The target was a RinA family phage transcriptional activator from Vagococcus.

Target sequence: MRKGTFKYIEQIIEDYDKYDNLIKKREQEIWYPQREVDENIGGGQGPRDFNMVERLASRLVEDERLCRLKDEKDALDRAFKVSRPGTDKIIRMWYLDKPRLKTWDGVAKEVNWSRRTCINLRDEFIQSVADELGMI

Starting binder: MDEESREEALELLFEFAVVLVRLMRIVLELRRKVREDEGLSEEERKKYRFRLYEVKRGLLDMYLKVRGVYRALMEEEEEEEEEEE

In silico complex, binder last:
């Protein structure tokens, strides 16, 4: 796995509990430009208004960001669903507990597995999320 | 570029930008349909999601380039008008 991919997935895991709120907030703020674009272009001979086209393009970029948030949430949900027993607890302790006060040795003690096993399960989880997002 | 040619170029660039925005909207709708379709296997969903993301990224890149040319022609016109004062 590329180093940048690993760090990116760590970041989305850290935000896992925030995704429902982020998605809901963006859905409330997004204006869909579909009818305005079609009506202005299909119905009129008016002057060109590139500022309107730019506003509509910007809205489509924000809609794509919303789709990305949903894809990330679904990838995390599916990775948790298919993970081996104990992985959920390891991921929550290492990434979701704020502040993180445990070392890998501390995590291992809490779940009664070796440090190596805990790290391997974490790496497996990150690879599962990468696979769900189509990242290589 | 003379004023008549610049206006024709601006009209063509505007039409091009509009077509690109329409295409981006279509791709976004396709991504939403793929995301919400319960009949797709997970392998199919990952494949289509990745392909549609690639298409969307290409369309955005083309839009930004068209916008750049359009803005450059508009800035040239504004500079010419200021010089005539």
């Amino acid at each position: 796995m590329r180093k940048g991919t690993f760090k990116y997935i760590e970041q989305i895991i850290e935000d896992y509990d925030k995704y429902d709120n982020l998605i809901k907030k963006r859905e409330q703020e997004i204006w869909y430009p579909q009818r305005e674009v079609d009506e202005n272009i299909g119905g009129g001979q008016g002057p060109r208004d590139f500022n309107m086209v730019e506003r509509l393009a910007s809205r489509l970029v924000e809609d794509e960001r919303l789709c990305r948030l949903k894809d990330e949430k679904d990838a995390l949900d599916r990775a948790f669903k298919v993970s081996r027993p104990g992985t959920d607890k390891i991921i929550r302790m290492w990434y979701l507990d704020k502040p993180r006060l445990k070392t890998w040795d501390g995590v291992a003690k809490e779940v009664n597995w070796s440090r190596r096993t805990c790290i391997n399960l974490r790496d497996e989880f990150i690879q599962s999320v990468a696979d769900e997002l189509g990242m290589i | 570029m003379d004023e008549e040619s610049r206006e024709e170029a601006l009209e063509l660039l505007f039409e091009f930008a509009v077509v690109l925005v329409r295409l981006m909207r279509i791709v976004l709708e396709l991504r939403r349909k793929v995301r919400e379709d319960e009949g797709l296997s997970e392998e199919e969903r990952k494949k289509y999601r990745f392909r549609l993301y690639e298409v969307k990224r290409g369309l955005l890149d083309m839009y930004l380039k068209v916008r750049g040319v359009y803005r450059a022609l508009m800035e040239e016109e504004e500079e010419e008008e200021e010089e005539e004062e």

All structures and binding outcomes here were predicted by computer, and none was measured.

## Trial 1: F50H

With F50H, in the binder's second helix, the modelled interface improved. Binder Phe50 had only grazed target Gly134, whereas histidine hydrogen-bonded to its backbone. A ring with polar nitrogens probably suited this loop better than a purely hydrocarbon one. Elsewhere, binder Arg22 gained a hydrogen bond to the backbone of target Ile41, and binder Arg32 a salt bridge to target Asp63. This design became the running best.

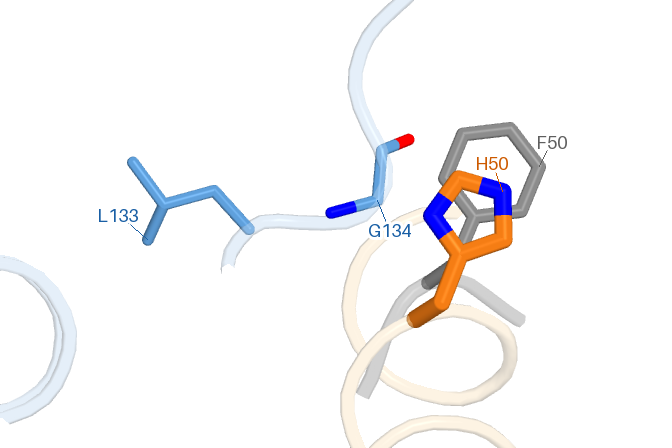
F50H beside target Leu133 and Gly134, with the old side chain in gray, the new one in orange and target residues in blue. Throughout, dashed lines are the polar contacts of just the one model drawn; the text goes by what most predictions agree on, which may be fewer bonds.

## Trial 2: E29R, R35Y and Y63D

The combination of E29R, R35Y and Y63D was predicted to bind far worse. Binder Glu29 had made little contact, but Arg35 had formed salt bridges with target Asp71 and Asp74, and binder Tyr63 had rested against target Phe50, Val53 and Ala57. Losing those bridges and bringing a charge to a hydrophobic patch were both plausible causes, though the variant could not be placed reliably. It was dropped.

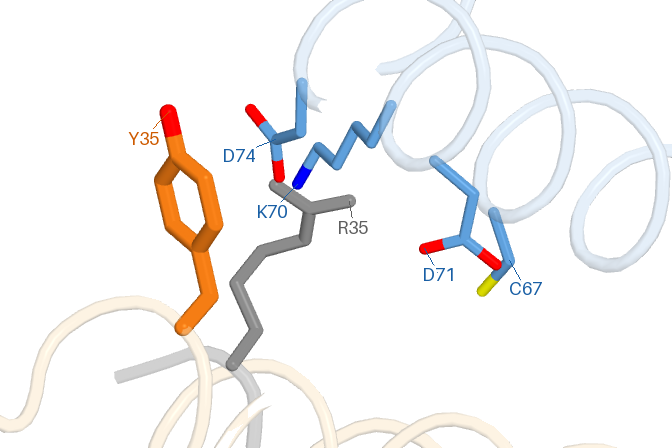
R35Y with target Cys67, Lys70, Asp71 and Asp74.

## Trial 3: K47R and Y53R

Together, K47R and Y53R were expected to hurt binding. On the binder's second helix, Lys47 had had no consistent partner, and Tyr53 had only brushed target Glu64 and Arg68. With so little contact to lose and no dependable structure for the variant, the result went unexplained. The running best stood.

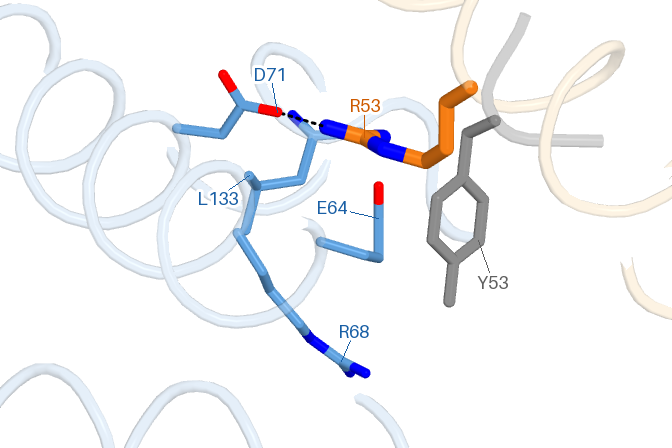
Y53R with target Glu64, Arg68, Asp71 and Leu133.

## Trial 4: K46A

K46A left predicted binding about the same. Binder Lys46 had formed a salt bridge with target Glu132, and alanine still touched that residue without supplying a charge. The bridge may have been worth little, as is common near solvent, or new packing elsewhere may have offset its loss. The mutation was not kept.

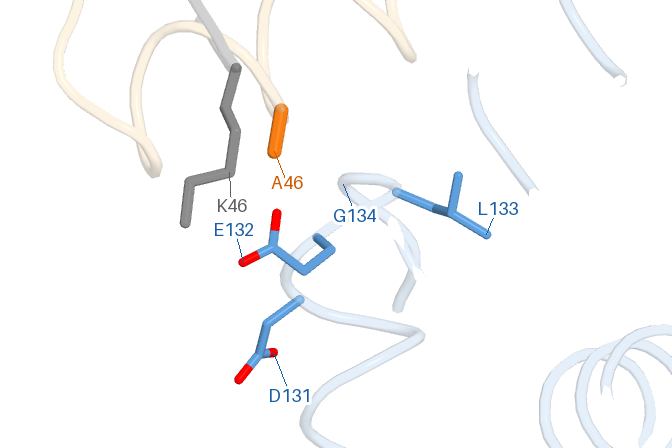
K46A beside target Asp131, Glu132, Leu133 and Gly134.

## Trial 5: R31N, K46Q and H50V

With R31N, K46Q and H50V, the modelled interface deteriorated sharply, and no reliable binding arrangement emerged. The mutations removed the charge that paired binder Arg31 with target Glu64 and Asp71, along with the histidine that bonded to target Gly134. Since binder Lys46 had just appeared dispensable, those losses were the likelier causes, although their effects could not be separated. All three mutations were discarded.

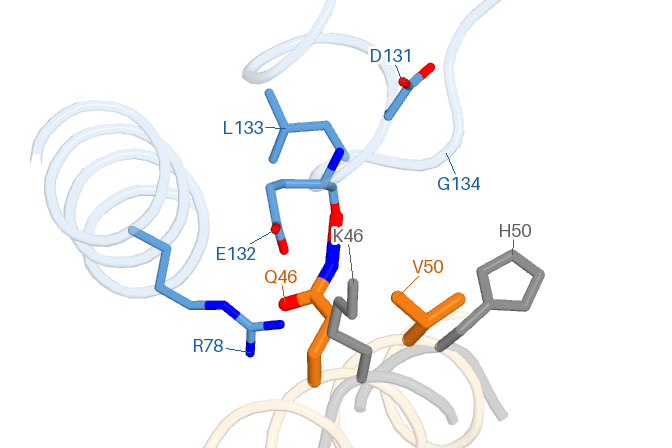
K46Q and H50V with target Arg78 and the stretch from Asp131 to Gly134.

## Trial 6: E11D and F14Y

E11D and F14Y, both in the first helix, were expected to make little difference. Binder Asp11 preserved the salt bridge to target Arg48. Binder Tyr14 kept the ring's contacts with target Arg48, Asp49, Phe50 and Val53, and added a hydrogen bond to the Asp49 backbone. Hydrogen bonds from binder Arg22 and Tyr63 disappeared, however, perhaps cancelling that gain. The running best was unchanged.

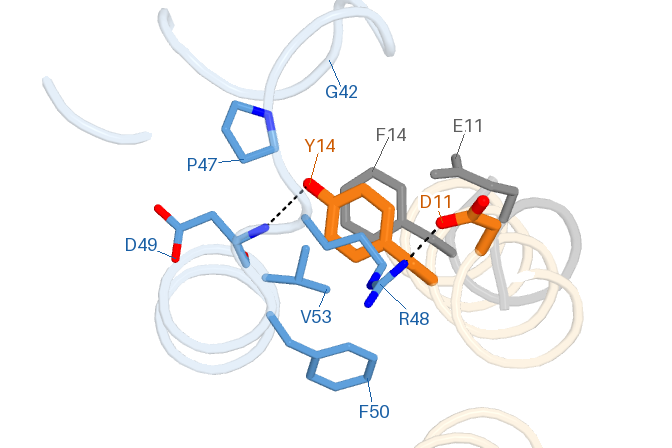
F14Y and E11D near target Arg48, Asp49, Phe50 and Val53.

## Trial 7: A17P and E29A

The design carrying A17P and E29A was predicted to bind much worse, and its position on the target was uncertain. Binder Ala17 had sat against target Phe50, while binder Glu29 had scarcely reached the target. Proline cannot donate the backbone hydrogen bond that a helix needs, so distortion of the first helix was the likeliest explanation. Neither mutation was kept.

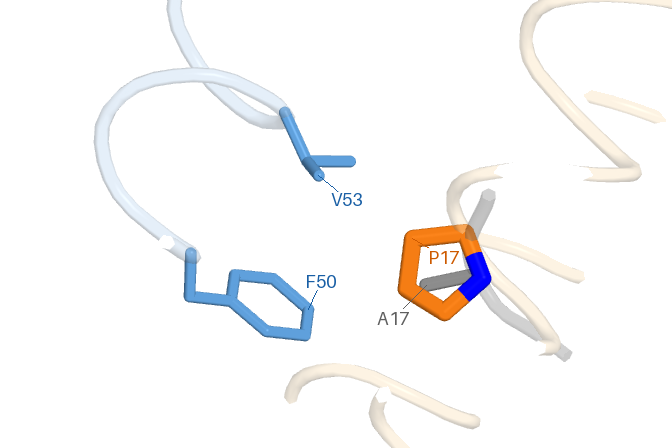
A17P laid onto the earlier design's pose, beside target Phe50 and Val53.

## Trial 8: V21A and Y53R

Pairing V21A with Y53R was expected to help. Binder Val21 had only skimmed the target, but the smaller alanine settled against target Val53. The binder shifted, bringing its Met24 onto target Leu56, Ala57 and Leu60. Where binder Tyr53 had made glancing contact, arginine formed salt bridges with target Glu64 and Asp71 and touched Cys67.

Y53R had also been in the unfavorable pair of trial 3, so its value may have depended on a fit that Ala21 allowed, or K47R may have been the problem there. V21A and Y53R both entered the running best.

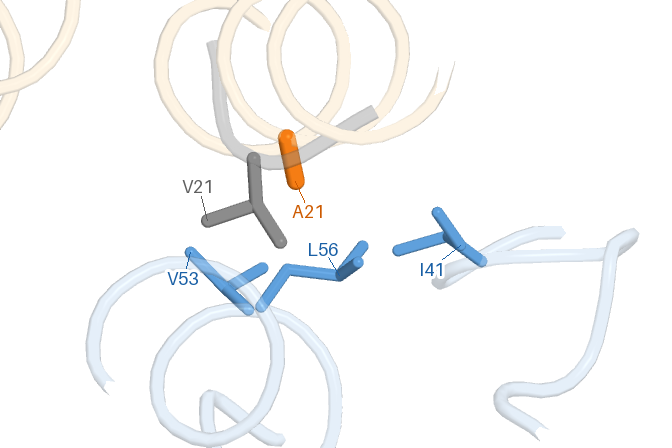
V21A with target Ile41, Val53 and Leu56, the old binder laid onto the new pose.

## Trial 9: E42R and K56F

After E42R and K56F, the modelled interface improved. Binder Glu42 had lacked a steady partner, whereas arginine formed a salt bridge with target Glu132, despite lying near the positive target Arg78. Binder Phe56 gave up the lysine's salt bridges to target Asp63 and Glu64 but still lay against Leu60 and Glu64, a partly hydrophobic surface that plausibly suited a ring. The binder shifted again, and neither mutation could be credited alone. Both were carried forward.

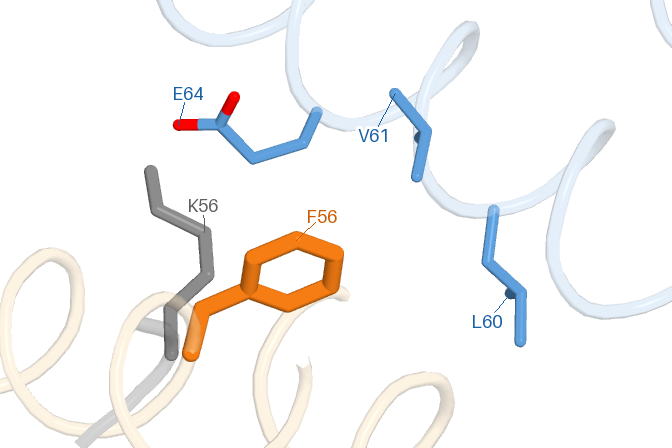
K56F with target Leu60, Val61 and Glu64, the old binder superimposed on the new pose.

## Trial 10: F14Y, K46A and V69E

Adding F14Y, K46A and V69E gave a design predicted to bind better. Binder Tyr14 covered the same target residues as phenylalanine had. Binder Ala46 stayed against target Glu132 but lost the lysine's hydrogen bond to the backbone of target Asp131, and binder position 69 made no lasting contact before or after. The contacts offered no clear explanation, and F14Y and K46A had each appeared in a neutral trial. All three joined the running best.

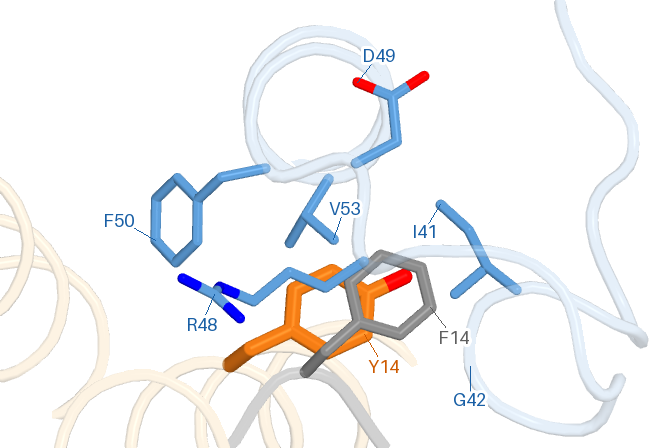
F14Y among target Ile41, Gly42, Arg48, Asp49, Phe50 and Val53.

## Trial 11: M24Y and H50F

M24Y with the reversion H50F was expected to hurt. Binder Tyr24 kept methionine's contact with target Leu60, hydrogen-bonded to its backbone and reached target Glu64. But the binder moved, and its Tyr14 came away from target Arg48, Asp49 and Phe50. Phenylalanine at binder position 50 also met target Gly134 more loosely than histidine had, echoing trial 1. Either the bulkier residue at 24 or the reversion could have been responsible, and both were set aside.

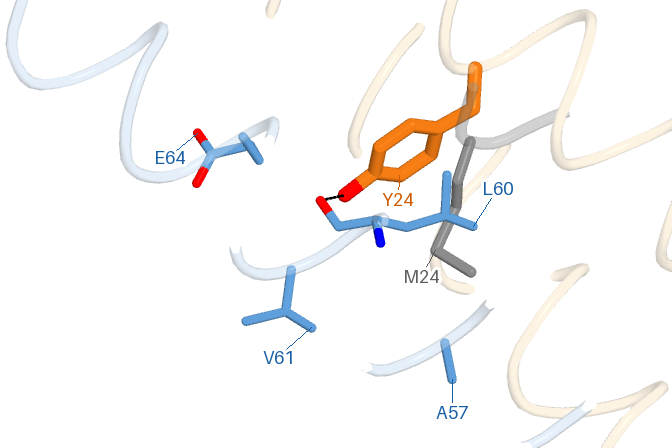
M24Y with target Ala57, Leu60, Val61 and Glu64.

## Trial 12: E11D and R53E

With E11D and R53E, the modelled interface held roughly level. Binder Asp11 formed a salt bridge to target Arg48, which the glutamate had hardly touched in the running best. Binder Arg53 had by then been hydrogen-bonding to target Tyr8, and its replacement put a negative charge near target Glu64 and Asp71. The new attraction and repulsion may have balanced, or neither may have mattered much. The pair was not adopted.

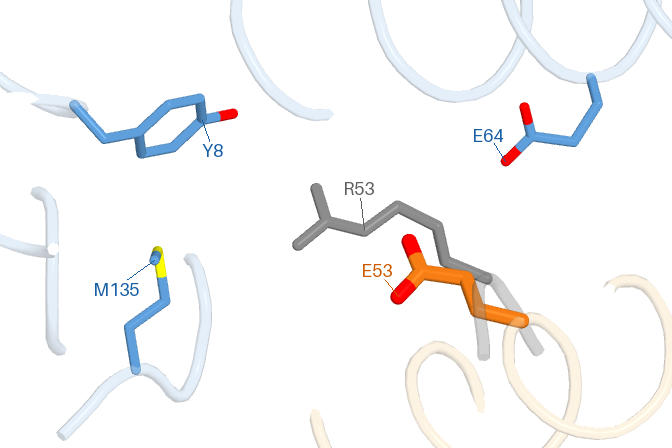
R53E with target Tyr8, Glu64 and Met135.

## Trial 13: L10I, E11V and A46L

L10I, E11V and A46L together were predicted to bind far worse, with no trustworthy placement. Binder Leu10 had leaned on target Arg48, with binder Glu11 close by, and binder Ala46 had touched target Glu132. Isoleucine and valine branch next to the backbone and may have weakened the first helix, while valine also removed a charge complementary to that arginine. Crowding by binder Leu46 was another possibility. The running best stayed.

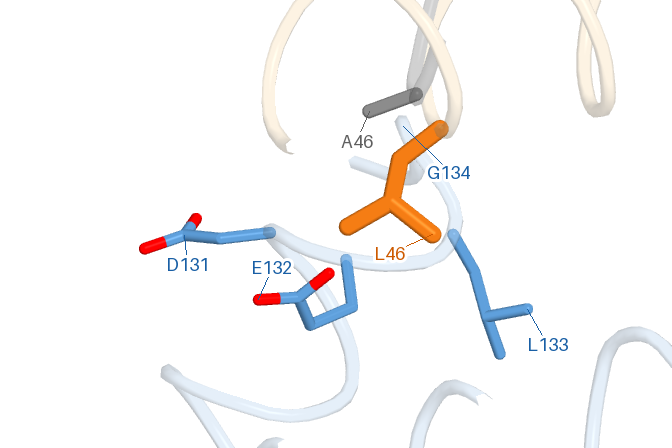
A46L laid onto the earlier design's pose, beside target Asp131 through Gly134.

## Trial 14: L13Y and V18P

Under L13Y and V18P, the modelled interface deteriorated severely. Binder Leu13 had lain at the edge of target Phe50, and binder Val18 had packed against target Ile41 and Gly42. The new contacts could not be established, but as in trial 7, a proline within the first helix was the main suspect. The variant was dropped.

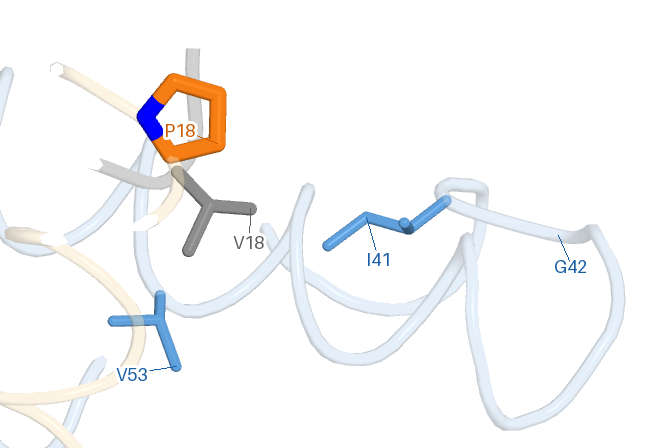
V18P with target Ile41, Gly42 and Val53.

## Trial 15: R49I and Y63F

R49I and Y63F, both in the second helix, were expected to help. Binder Tyr63 had rested on target Ala57, no longer making its original hydrogen bond to target Glu54. Phenylalanine reached target Val53 as well as Ala57, suggesting that a plain ring suited this hydrophobic patch.

Binder Ile49 only grazed target Asp71, giving up the arginine's salt bridge there and its hydrogen bond to the backbone of target Glu132. Other arginines may have compensated, as binder Arg35 paired with target Asp71 and binder Arg31 switched to target Asp63. Both mutations were kept, their separate contributions unknown.

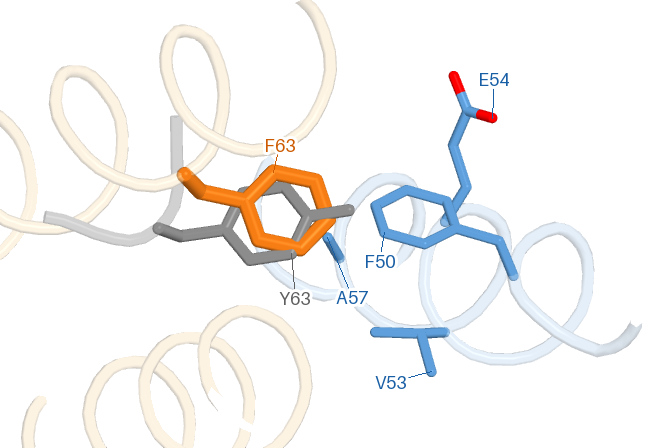
Y63F with target Phe50, Val53, Glu54 and Ala57.

## Trial 16: V18H and M24V

The variant with V18H and M24V was predicted to bind much worse. Binder Val18 had contacted target Ile41, and binder Met24 had stretched across target Ala57 and Leu60. Histidine brought bulk and polarity to one hydrophobic contact, while valine shortened the reach of the other. Either could have spoiled the fit, but there was no reliable structure to confirm it, and neither was retained.

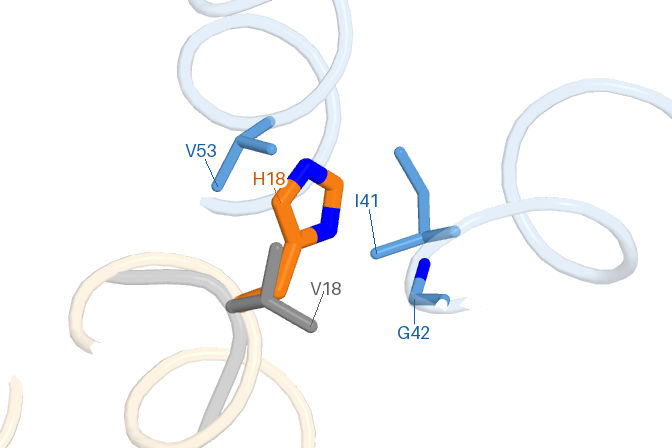
V18H laid onto the earlier design's pose, near target Ile41, Gly42 and Val53.

## What the predictions favored

The best design overall came from trial 15. It carried F14Y, V21A, E42R, K46A, R49I, F50H, Y53R, K56F, Y63F and V69E, and was predicted to bind far better than the starting binder, with a confidently modelled interface.

Final binder: MDEESREEALELLYEFAVVLARLMRIVLELRRKVREDEGLSREERAKYIHRLREVFRGLLDMFLKVRGEYRALMEEEEEEEEEEE

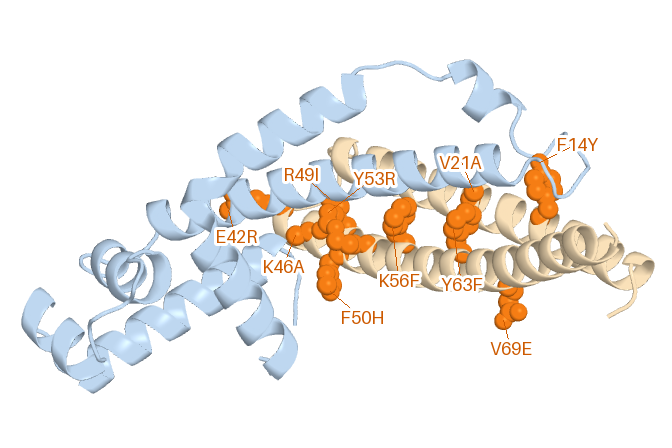
The final complex, with the target in pale blue, the binder in pale orange and side chains that differ from the start as orange spheres.

The predictions favored a largely hydrophobic face spanning both binder helices. Binder Tyr14, Ala17 and Tyr70 gathered around target Phe50, and binder Val18 met target Ile41. Binder Met24, Leu28, Phe56, Leu60 and Phe63 covered the target helix from Val53 to Glu64. Aromatic rings suited binder positions 14, 56 and 63, alongside a small residue at 21.

Around that face, the favored design used complementary charges. Binder Arg31, Arg35 and Arg53 paired with the target's acidic Asp63, Glu64 and Asp71, although position 53 tolerated a charge reversal in one combination. Binder Arg67 and Arg71 met target Glu54, binder Arg42 met target Glu132, and binder Glu7 met target Arg48. Histidine at binder position 50, beside target Gly134, was the only gain traced to a single mutation.

The changes to avoid were inferred from combined mutations. The predictions went against prolines in the first helix, branching next to the backbone at binder positions 10 and 11, a bulky polar residue at 18, tyrosine or valine at 24, loss of Arg31 or His50, and an acid at 63 facing the target's hydrophobic patch.